# Tuning a minibinder against a DUF596 protein

A tryptophan on a β-strand, with its broad, flat indole ring, is the landmark of this site on a DUF596 domain-containing protein from Limnobaculum. The binder is a helical miniprotein of 94 residues. All structures and effects on binding here are computed predictions, plausible guesses rather than measurements.

Target sequence: MDQFSYDENRRIFFEVLERLIKENRLKLHKKGELFSNSLDEQLTNFHREFPKTKDEMQDGLWFYFDECPAEPVWVLEDGSLEWA

Starting binder: MKTEEEAVAEILEVLREIETMTPEEAEAFVEEEEKNLPPVYARILRKAAKHYLRFLKNRGSEERIESYLLSGVLYKGLEGIDHLSPDELDRILS

Computed backbone of the complex, before any changes:
Amino acid sequence: MDQFSYDENRRIFFEVLERLIKENRLKLHKKGELFSNSLDEQLTNFHREFPKTKDEMQDGLWFYFDECPAEPVWVLEDGSLEWA
Amino acid sequence: MKTEEEAVAEILEVLREIETMTPEEAEAFVEEEEKNLPPVYARILRKAAKHYLRFLKNRGSEERIESYLLSGVLYKGLEGIDHLSPDELDRILS
């Protein structure tokens, strides 16, 4: 089974993230404040801060540190938000 | 006083252990283990465990395959993408 590189997995992550947001299945926030700027600006900022190496990801815990600029909130089928 | 490195290691150990539990057992275990962590790290453990439960909920759903991928990454890092099947990846990337 082919293994994707860290950089390729990062690219796939951002492609999926963008798709979910464009389909109104996800929104980005930080500490409960939904972003109001354009999706392109939100993703550019997130990508800029995203760890460049596997070690910096700390097995995914980086997403929960203050250094991470964006957190997901899930848009449910009834339009309500599931904060996680 | 426990160090940041010790708290991170504890979180990762808890996250590894819940993979052998039912969702109900995992929730109870996480709830108990948070009590052993400083508040910042207890919150991190709770959030990561919630994404694991979402990852399980999304497993096998064709219409939620993107959410399955994303929740897996939020739970275990970008390597979570590697355990999607070739067919699942083709569907996402096509």
């Amino acid at each position: 089974m082919d293994q994707f590189s860290y950089d390729e997995n990062r690219r796939i992550f951002f492609e999926v993230l963008e798709r979910l947001i464009k389909e109104n299945r996800l929104k980005l926030h930080k500490k409960g404040e939904l972003f109001s700027n354009s999706l392109d600006e939100q993703l550019t900022n997130f990508h800029r801060e995203f760890p460049k190496t596997k070690d910096e990801m700390q097995d995914g815990l980086w997403f929960y540190f203050d250094e991470c600029p964006a957190e997901p909130v899930w848009v449910l089928e009834d339009g309500s938000l599931e904060w996680a | 006083m426990k160090t940041e490195e010790e708290a991170v290691a504890e979180i990762l150990e808890v996250l590894r252990e819940i993979e052998t539990m039912t969702p109900e057992e995992a929730e109870a275990f996480v709830e108990e283990e948070e009590k052993n962590l400083p508040p910042v790290y207890a919150r991190i453990l709770r959030k990561a465990a919630k994404h694991y439960l979402r990852f399980l909920k999304n497993r096998g759903s064709e219409e939620r395959i993107e959410s399955y991928l994303l929740s897996g990454v939020l739970y275990k890092g970008l390597e979570g993408i590697d355990h999607l099947s070739p067919d699942e990846l083709d569907r996402i990337l096509s």

The landmark is target Trp74. Each mutant is built on, and compared with, the best design so far, and swaps always refer to the binder.

## 1. V8E + D82Q

V8E + D82Q is predicted to be unfavorable for binding. Glu8 touches target Leu61, as valine does, but binder Ile11 loses that contact. Gln82 gains a hydrogen bond to the backbone of target Gln3. Placing a carboxylate against a leucine may cost more than this bond returns. The starting design stays.

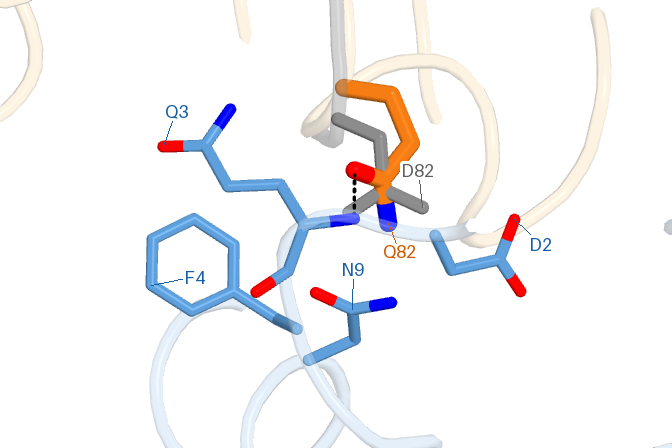
D82Q near target Asp2, Gln3, Phe4 and Asn9, with the old side chain gray, the new one orange and target residues blue. Only one of the repeated predictions is pictured each time, with dashes for its possible hydrogen bonds; the text goes by what most predictions agree on, which may be fewer bonds.

## 2. V8K + S67E + E88V

When V8K + S67E + E88V is modeled, the complex is stabilized. Lys8, in the first helix, lies along target Leu61 and Phe65 and hydrogen-bonds to Gln58. Glu67, in the fourth, keeps serine's contact with target Trp74, reaches Leu20 and forms a salt bridge with Arg25. Both plausibly suit a mixed surface, offering a nonpolar stem and a charged tip. Val88 makes no lasting contact. All three swaps carry forward.

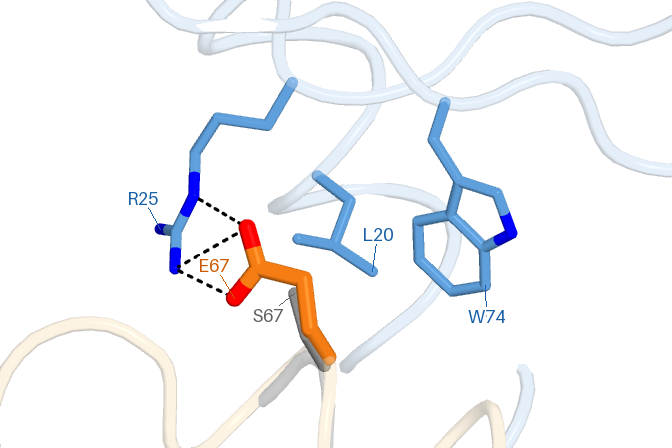
S67E with target Leu20, Arg25 and Trp74.

## 3. H51N + D82N

The predicted effect of H51N + D82N is to strengthen binding. Binder His51 rests against target Tyr64, whereas Asn51 hydrogen-bonds to it. Asn82 keeps aspartate's bond to the backbone of target Phe4 but loses contact with Gln3 and Asn9. Shedding a negative charge near target Asp2 may help. Both swaps are kept.

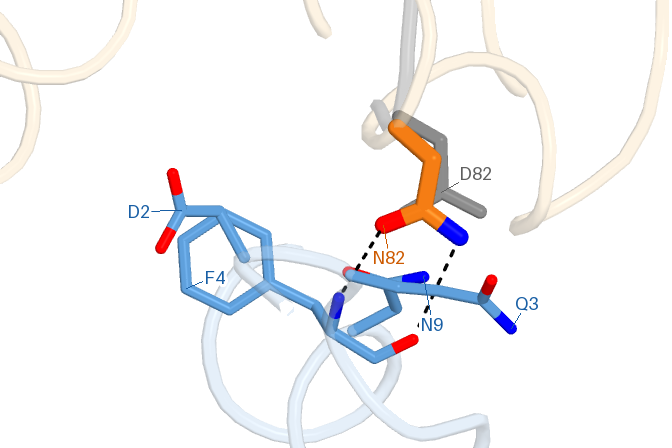
D82N beside target Asp2, Gln3, Phe4 and Asn9.

## 4. R54A + K57Q + L70M + L78N

R54A + K57Q + L70M + L78N yields a much looser binder in the prediction. Met70 preserves leucine's contacts, but Ala54 gives up target Trp74 and a salt bridge to Glu82, which Gln57 also misses. Binder Leu78 nestles among target Tyr6, Phe13, Phe50 and their neighbors, and polar Asn78 abandons that pocket entirely, a likely major cost. The mutant is dropped.

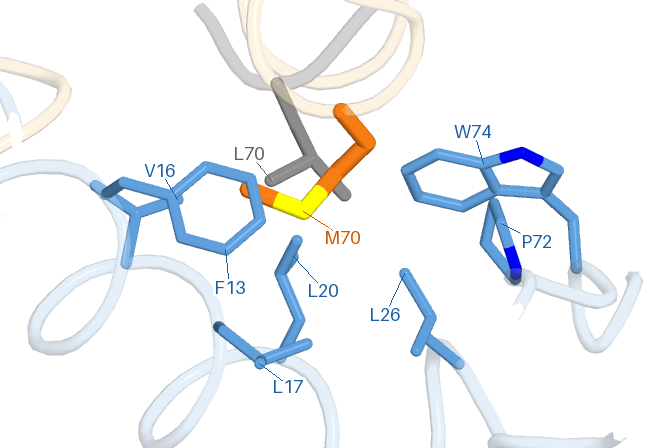
L70M among target Phe13, Val16, Leu17, Leu20, Leu26, Pro72 and Trp74.

## 5. R43K + G72Y

R43K + G72Y is computed to be unfavorable. Neither position holds a steady contact with the target before or after, so the contacts offer no explanation. Neither swap is kept here.

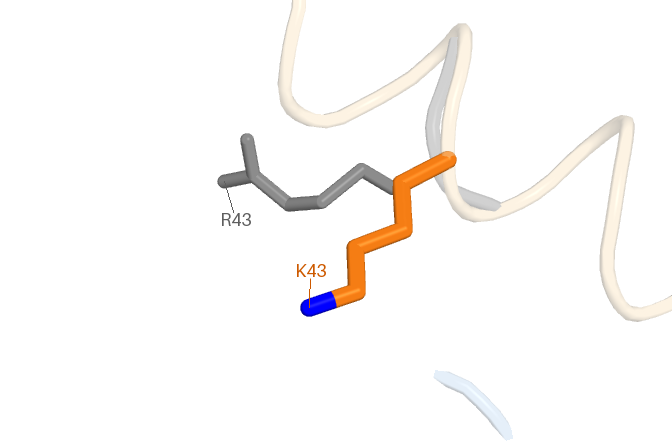
R43K, with no target residue close enough to draw.

## 6. L74I + L89I

Modeling L74I + L89I leaves the complex greatly destabilized. Ile89 still touches target Phe4, and Ile74 adds contact with target Tyr64 and Pro72, but binder Asn51 loses its bond to Tyr64. Isoleucine branches next to the backbone and suits helices less well than leucine, so strain may outweigh the extra contact. Both leucines stay.

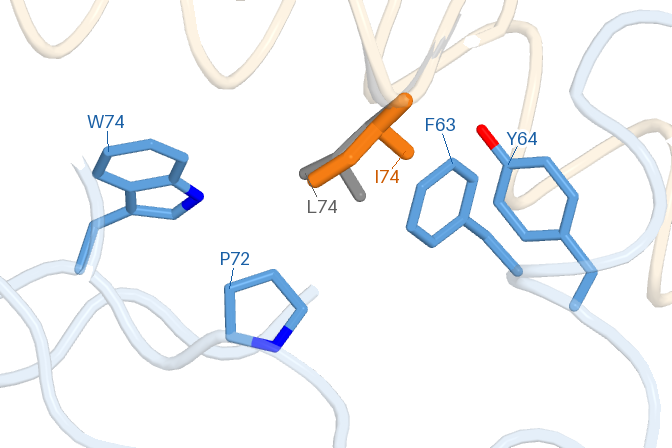
L74I against target Phe63, Tyr64, Pro72 and Trp74.

## 7. E67V + E79Q

E67V + E79Q is expected to weaken binding sharply. Val67 retains target Trp74 but loses Leu20 and the Arg25 salt bridge. Gln79 only grazes target Lys54, which glutamate lies against. Removing acids opposite these basic residues probably hurts, and the mutant is set aside.

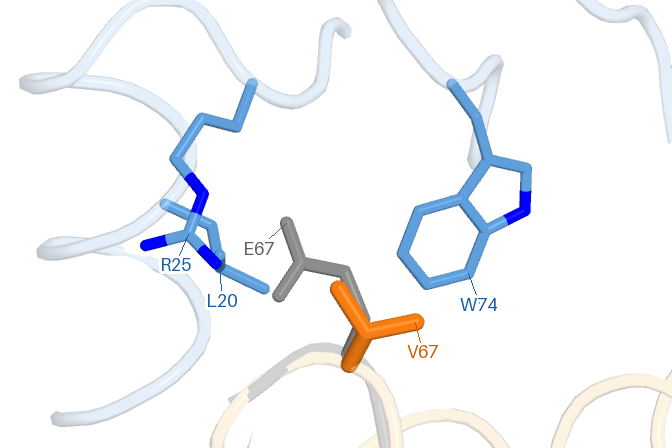
E67V with target Leu20, Arg25 and Trp74.

## 8. N58F + E66M + E79D

N58F + E66M + E79D yields a binder predicted to roughly match the best design so far. Met66 keeps glutamate's nonpolar contacts with target Val16 and Leu20 but forfeits salt bridges to Arg19 and Arg25. Phe58 newly reaches target Trp74, and Asp79 pairs with target Lys54, though close to the like-charged Asp2. Gains and losses may cancel. Nothing carries forward.

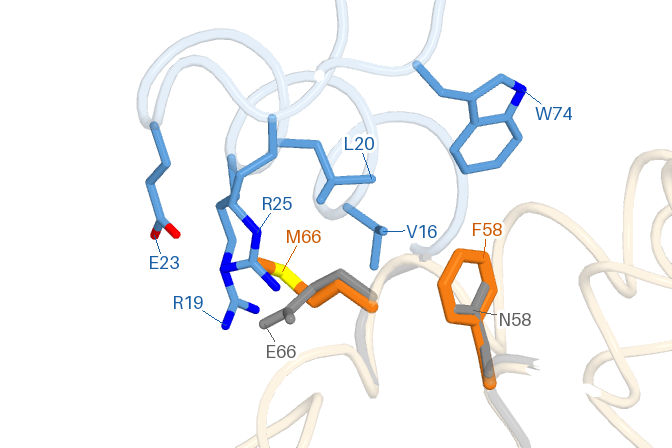
E66M and N58F near target Val16, Arg19, Leu20, Glu23, Arg25 and Trp74.

## 9. E67W + L74A + K76G + L89K

E67W + L74A + K76G + L89K is strongly unfavorable in the model. Trp67 trades target Leu20 and Arg25 for Leu76. Little Ala74 loses target Phe63 and the backbone bond to Tyr64, while Lys89 brings a charge near target Phe4. Gly76 gains a backbone bond with target Asp59, apparently too little compensation. The mutant is discarded.

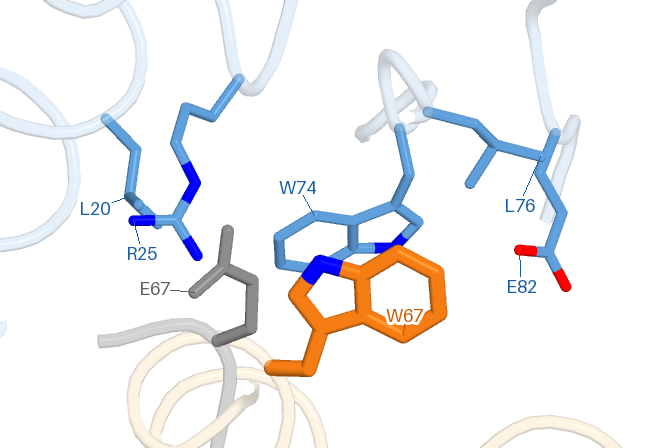
E67W with target Leu20, Arg25, Trp74, Leu76 and Glu82.

## 10. K57R + G72Y + E79D + L89M

With K57R + G72Y + E79D + L89M, the modeled complex is stabilized. Arg57 forms a salt bridge with target Glu82, which lysine only brushes, and the shorter Asp79 forms one with target Lys54. Flexible Met89 keeps target Phe4 and adds Ile12. Tyr72 again makes no steady contact. Better charge pairing and fuller packing are plausible causes, though no swap is tested alone. All four are adopted.

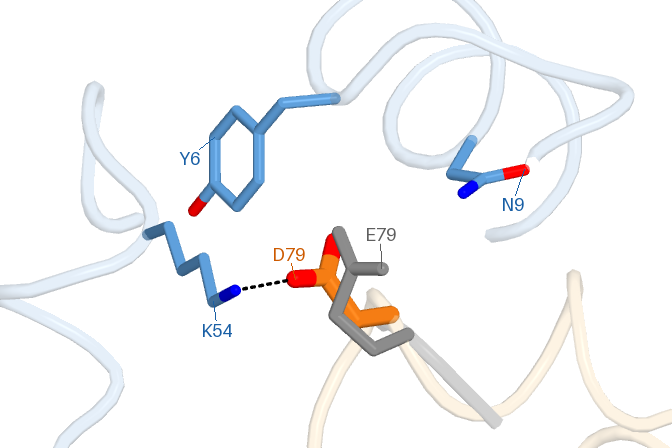
E79D near target Tyr6, Asn9 and Lys54.

## 11. N51F + G77A

N51F + G77A is predicted to weaken binding substantially. Phe51 replaces the hydrogen bond to target Tyr64 with ring contacts to Tyr64, Pro72 and Ala84. Ala77 presses a methyl group against target Asp59, where the binder's loop glycine only skims the surface. Added bulk may shift the binder, since its Val73 loses target Phe63. Neither swap survives.

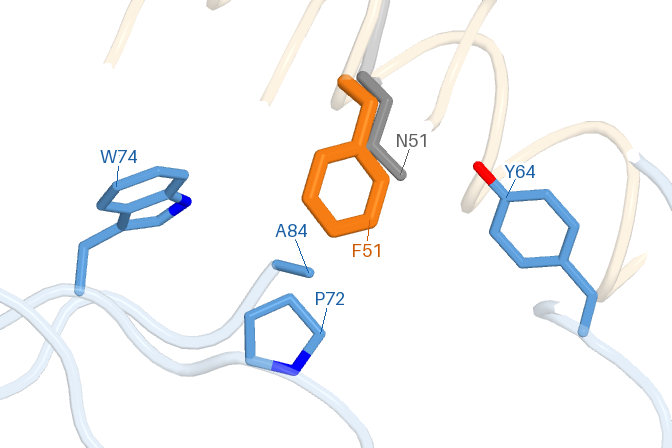
N51F among target Tyr64, Pro72, Trp74 and Ala84.

## 12. I44R + E67L + I81F

I44R + E67L + I81F gives a far looser predicted binder. Arg44 adds a bond to the backbone of target Tyr64, and Phe81 extends to target Phe13. However, Leu67 loses target Leu20 and Arg25, and binder Glu66, Leu69 and Val73 each shed contact. The fourth helix seems less well seated. The best design so far stands.

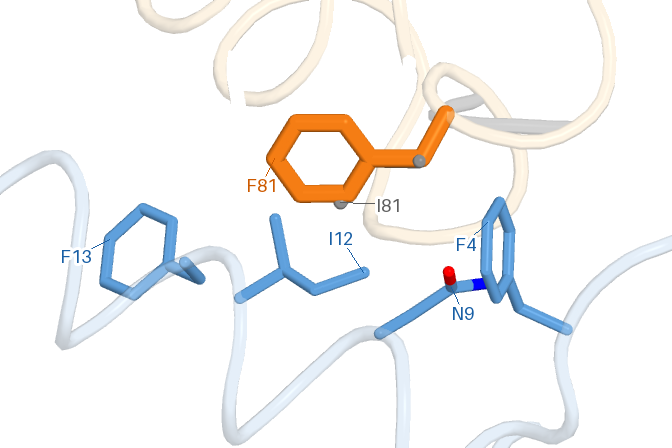
I81F with target Phe4, Asn9, Ile12 and Phe13.

## 13. E66P + V73A + L74I

E66P + V73A + L74I is computed to be highly unfavorable. Pro66 loses the salt bridges to target Arg19 and Arg25 and, lacking a backbone NH, may distort its helix. Ala73 no longer reaches target Phe63. Ile74 gains target Phe13 but loses Pro72, Trp74 and the backbone bond to Tyr64. These swaps are dropped.

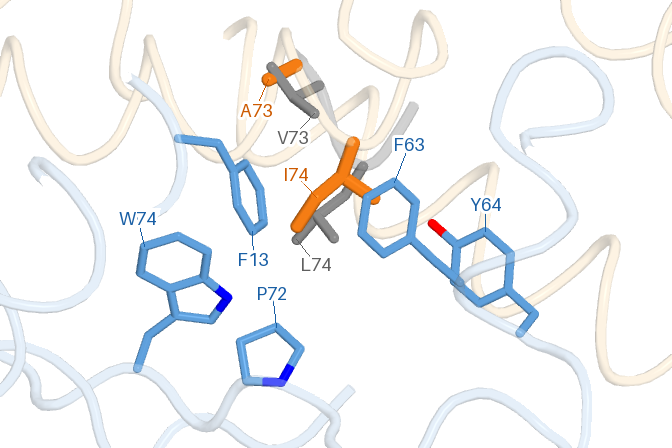
L74I and V73A near target Phe13, Phe63, Tyr64, Pro72 and Trp74.

## 14. E67Y + L70A

When E67Y + L70A is modeled, the complex is severely destabilized. Both new residues touch only target Trp74. Tyr67 forfeits target Leu20 and the Arg25 salt bridge, while Ala70 withdraws from target Phe13 and Leu20, probably leaving a cavity in the hydrophobic center. Neither is kept.

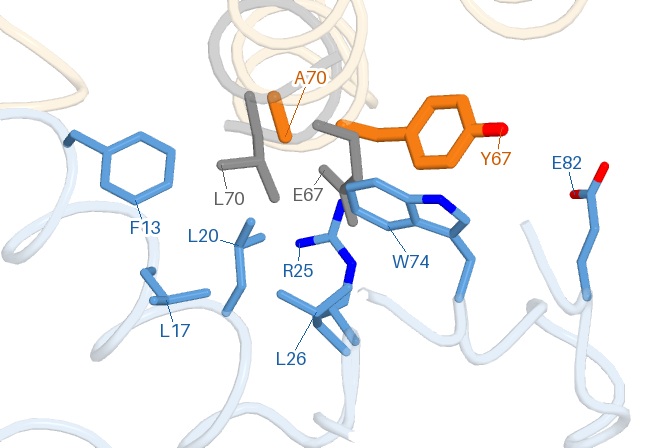
E67Y and L70A with target Phe13, Leu17, Leu20, Arg25, Leu26, Trp74 and Glu82.

## 15. E63R + E67D + S71F

The expected effect of E63R + E67D + S71F is much weaker binding. Asp67 keeps the salt bridge to target Arg25 but loses Leu20 and Trp74, suggesting that length matters alongside charge. Arg63 loses a backbone bond to target Arg25, and binder Arg64 now sits near that like charge. Phe71 touches target Trp74, as serine already does. The mutant is set aside.

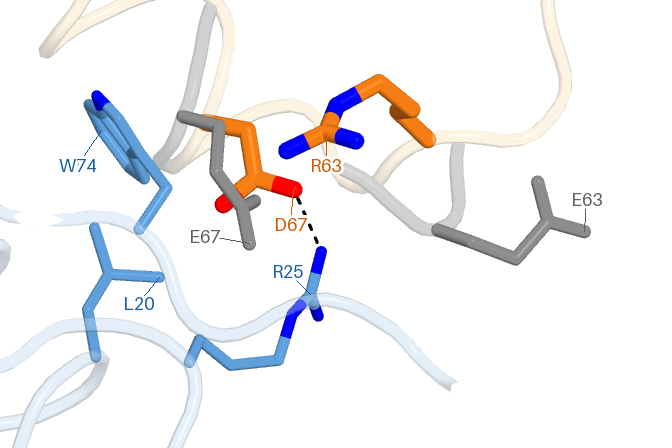
E67D and E63R near target Leu20, Arg25 and Trp74.

## 16. K8V + R57K + E67S + N82D

K8V + R57K + E67S + N82D yields a far looser binder in the model. Each swap restores a starting residue. Val8 loses target Gln58 and Phe65, while Lys57 and Ser67 lose salt bridges to target Glu82 and Arg25, respectively. Asp82 gives up backbone bonds to target Gln3 and Phe4 and faces the like-charged Asp2. This supports the earlier swaps as a group, and they stay.

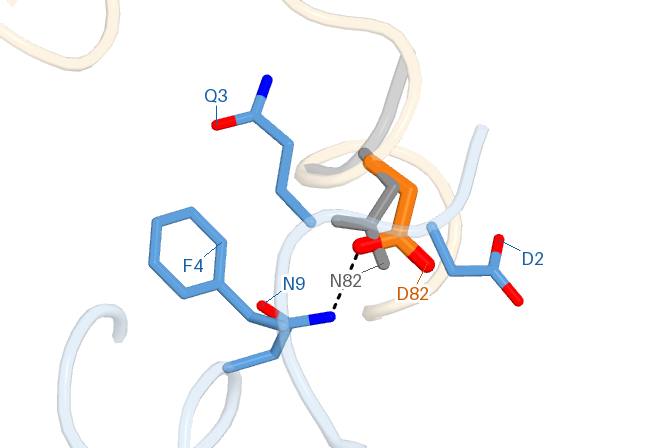
N82D beside target Asp2, Gln3, Phe4 and Asn9.

## The resulting design

Mutant 10 is the best overall, combining V8K + H51N + K57R + S67E + G72Y + E79D + D82N + E88V + L89M. It is predicted to bind far better than the starting design, with a confidently modeled interface.

Final binder: MKTEEEAKAEILEVLREIETMTPEEAEAFVEEEEKNLPPVYARILRKAAKNYLRFLRNRGSEERIEEYLLSYVLYKGLDGINHLSPDVMDRILS

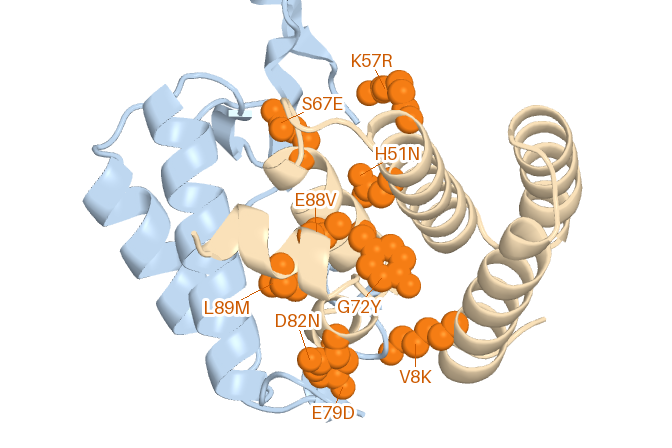
The final complex, with the target pale blue, the binder pale orange and side chains that differ from the start as orange spheres.

## What this target wants

Because swaps always come in groups, preferences at single positions are inferences. The predictions favor a hydrophobic center, with binder Leu70, Val73 and Leu74 covering target Phe13, Leu20, Phe63 and Trp74, and binder Leu78 in the aromatic pocket beside them. Binder Met89 extends this cover to target Phe4 and Ile12.

Around that center, they favor complementary charges: binder Glu67 toward target Arg25, binder Arg54 and Arg57 toward target Glu82, and binder Asp79 toward target Lys54. Binder Lys8, Asn51 and Asn82 supply hydrogen bonds. The charge at binder position 66 appears more negotiable.

The predictions argue against shrinking the central leucines or making them polar, and against isoleucine at binder position 74, proline at 66, extra bulk at 51 and 77 together, or an acid at 82. Every mutant that replaces binder Glu67 fares far worse, so they favor keeping its combination of reach and negative charge.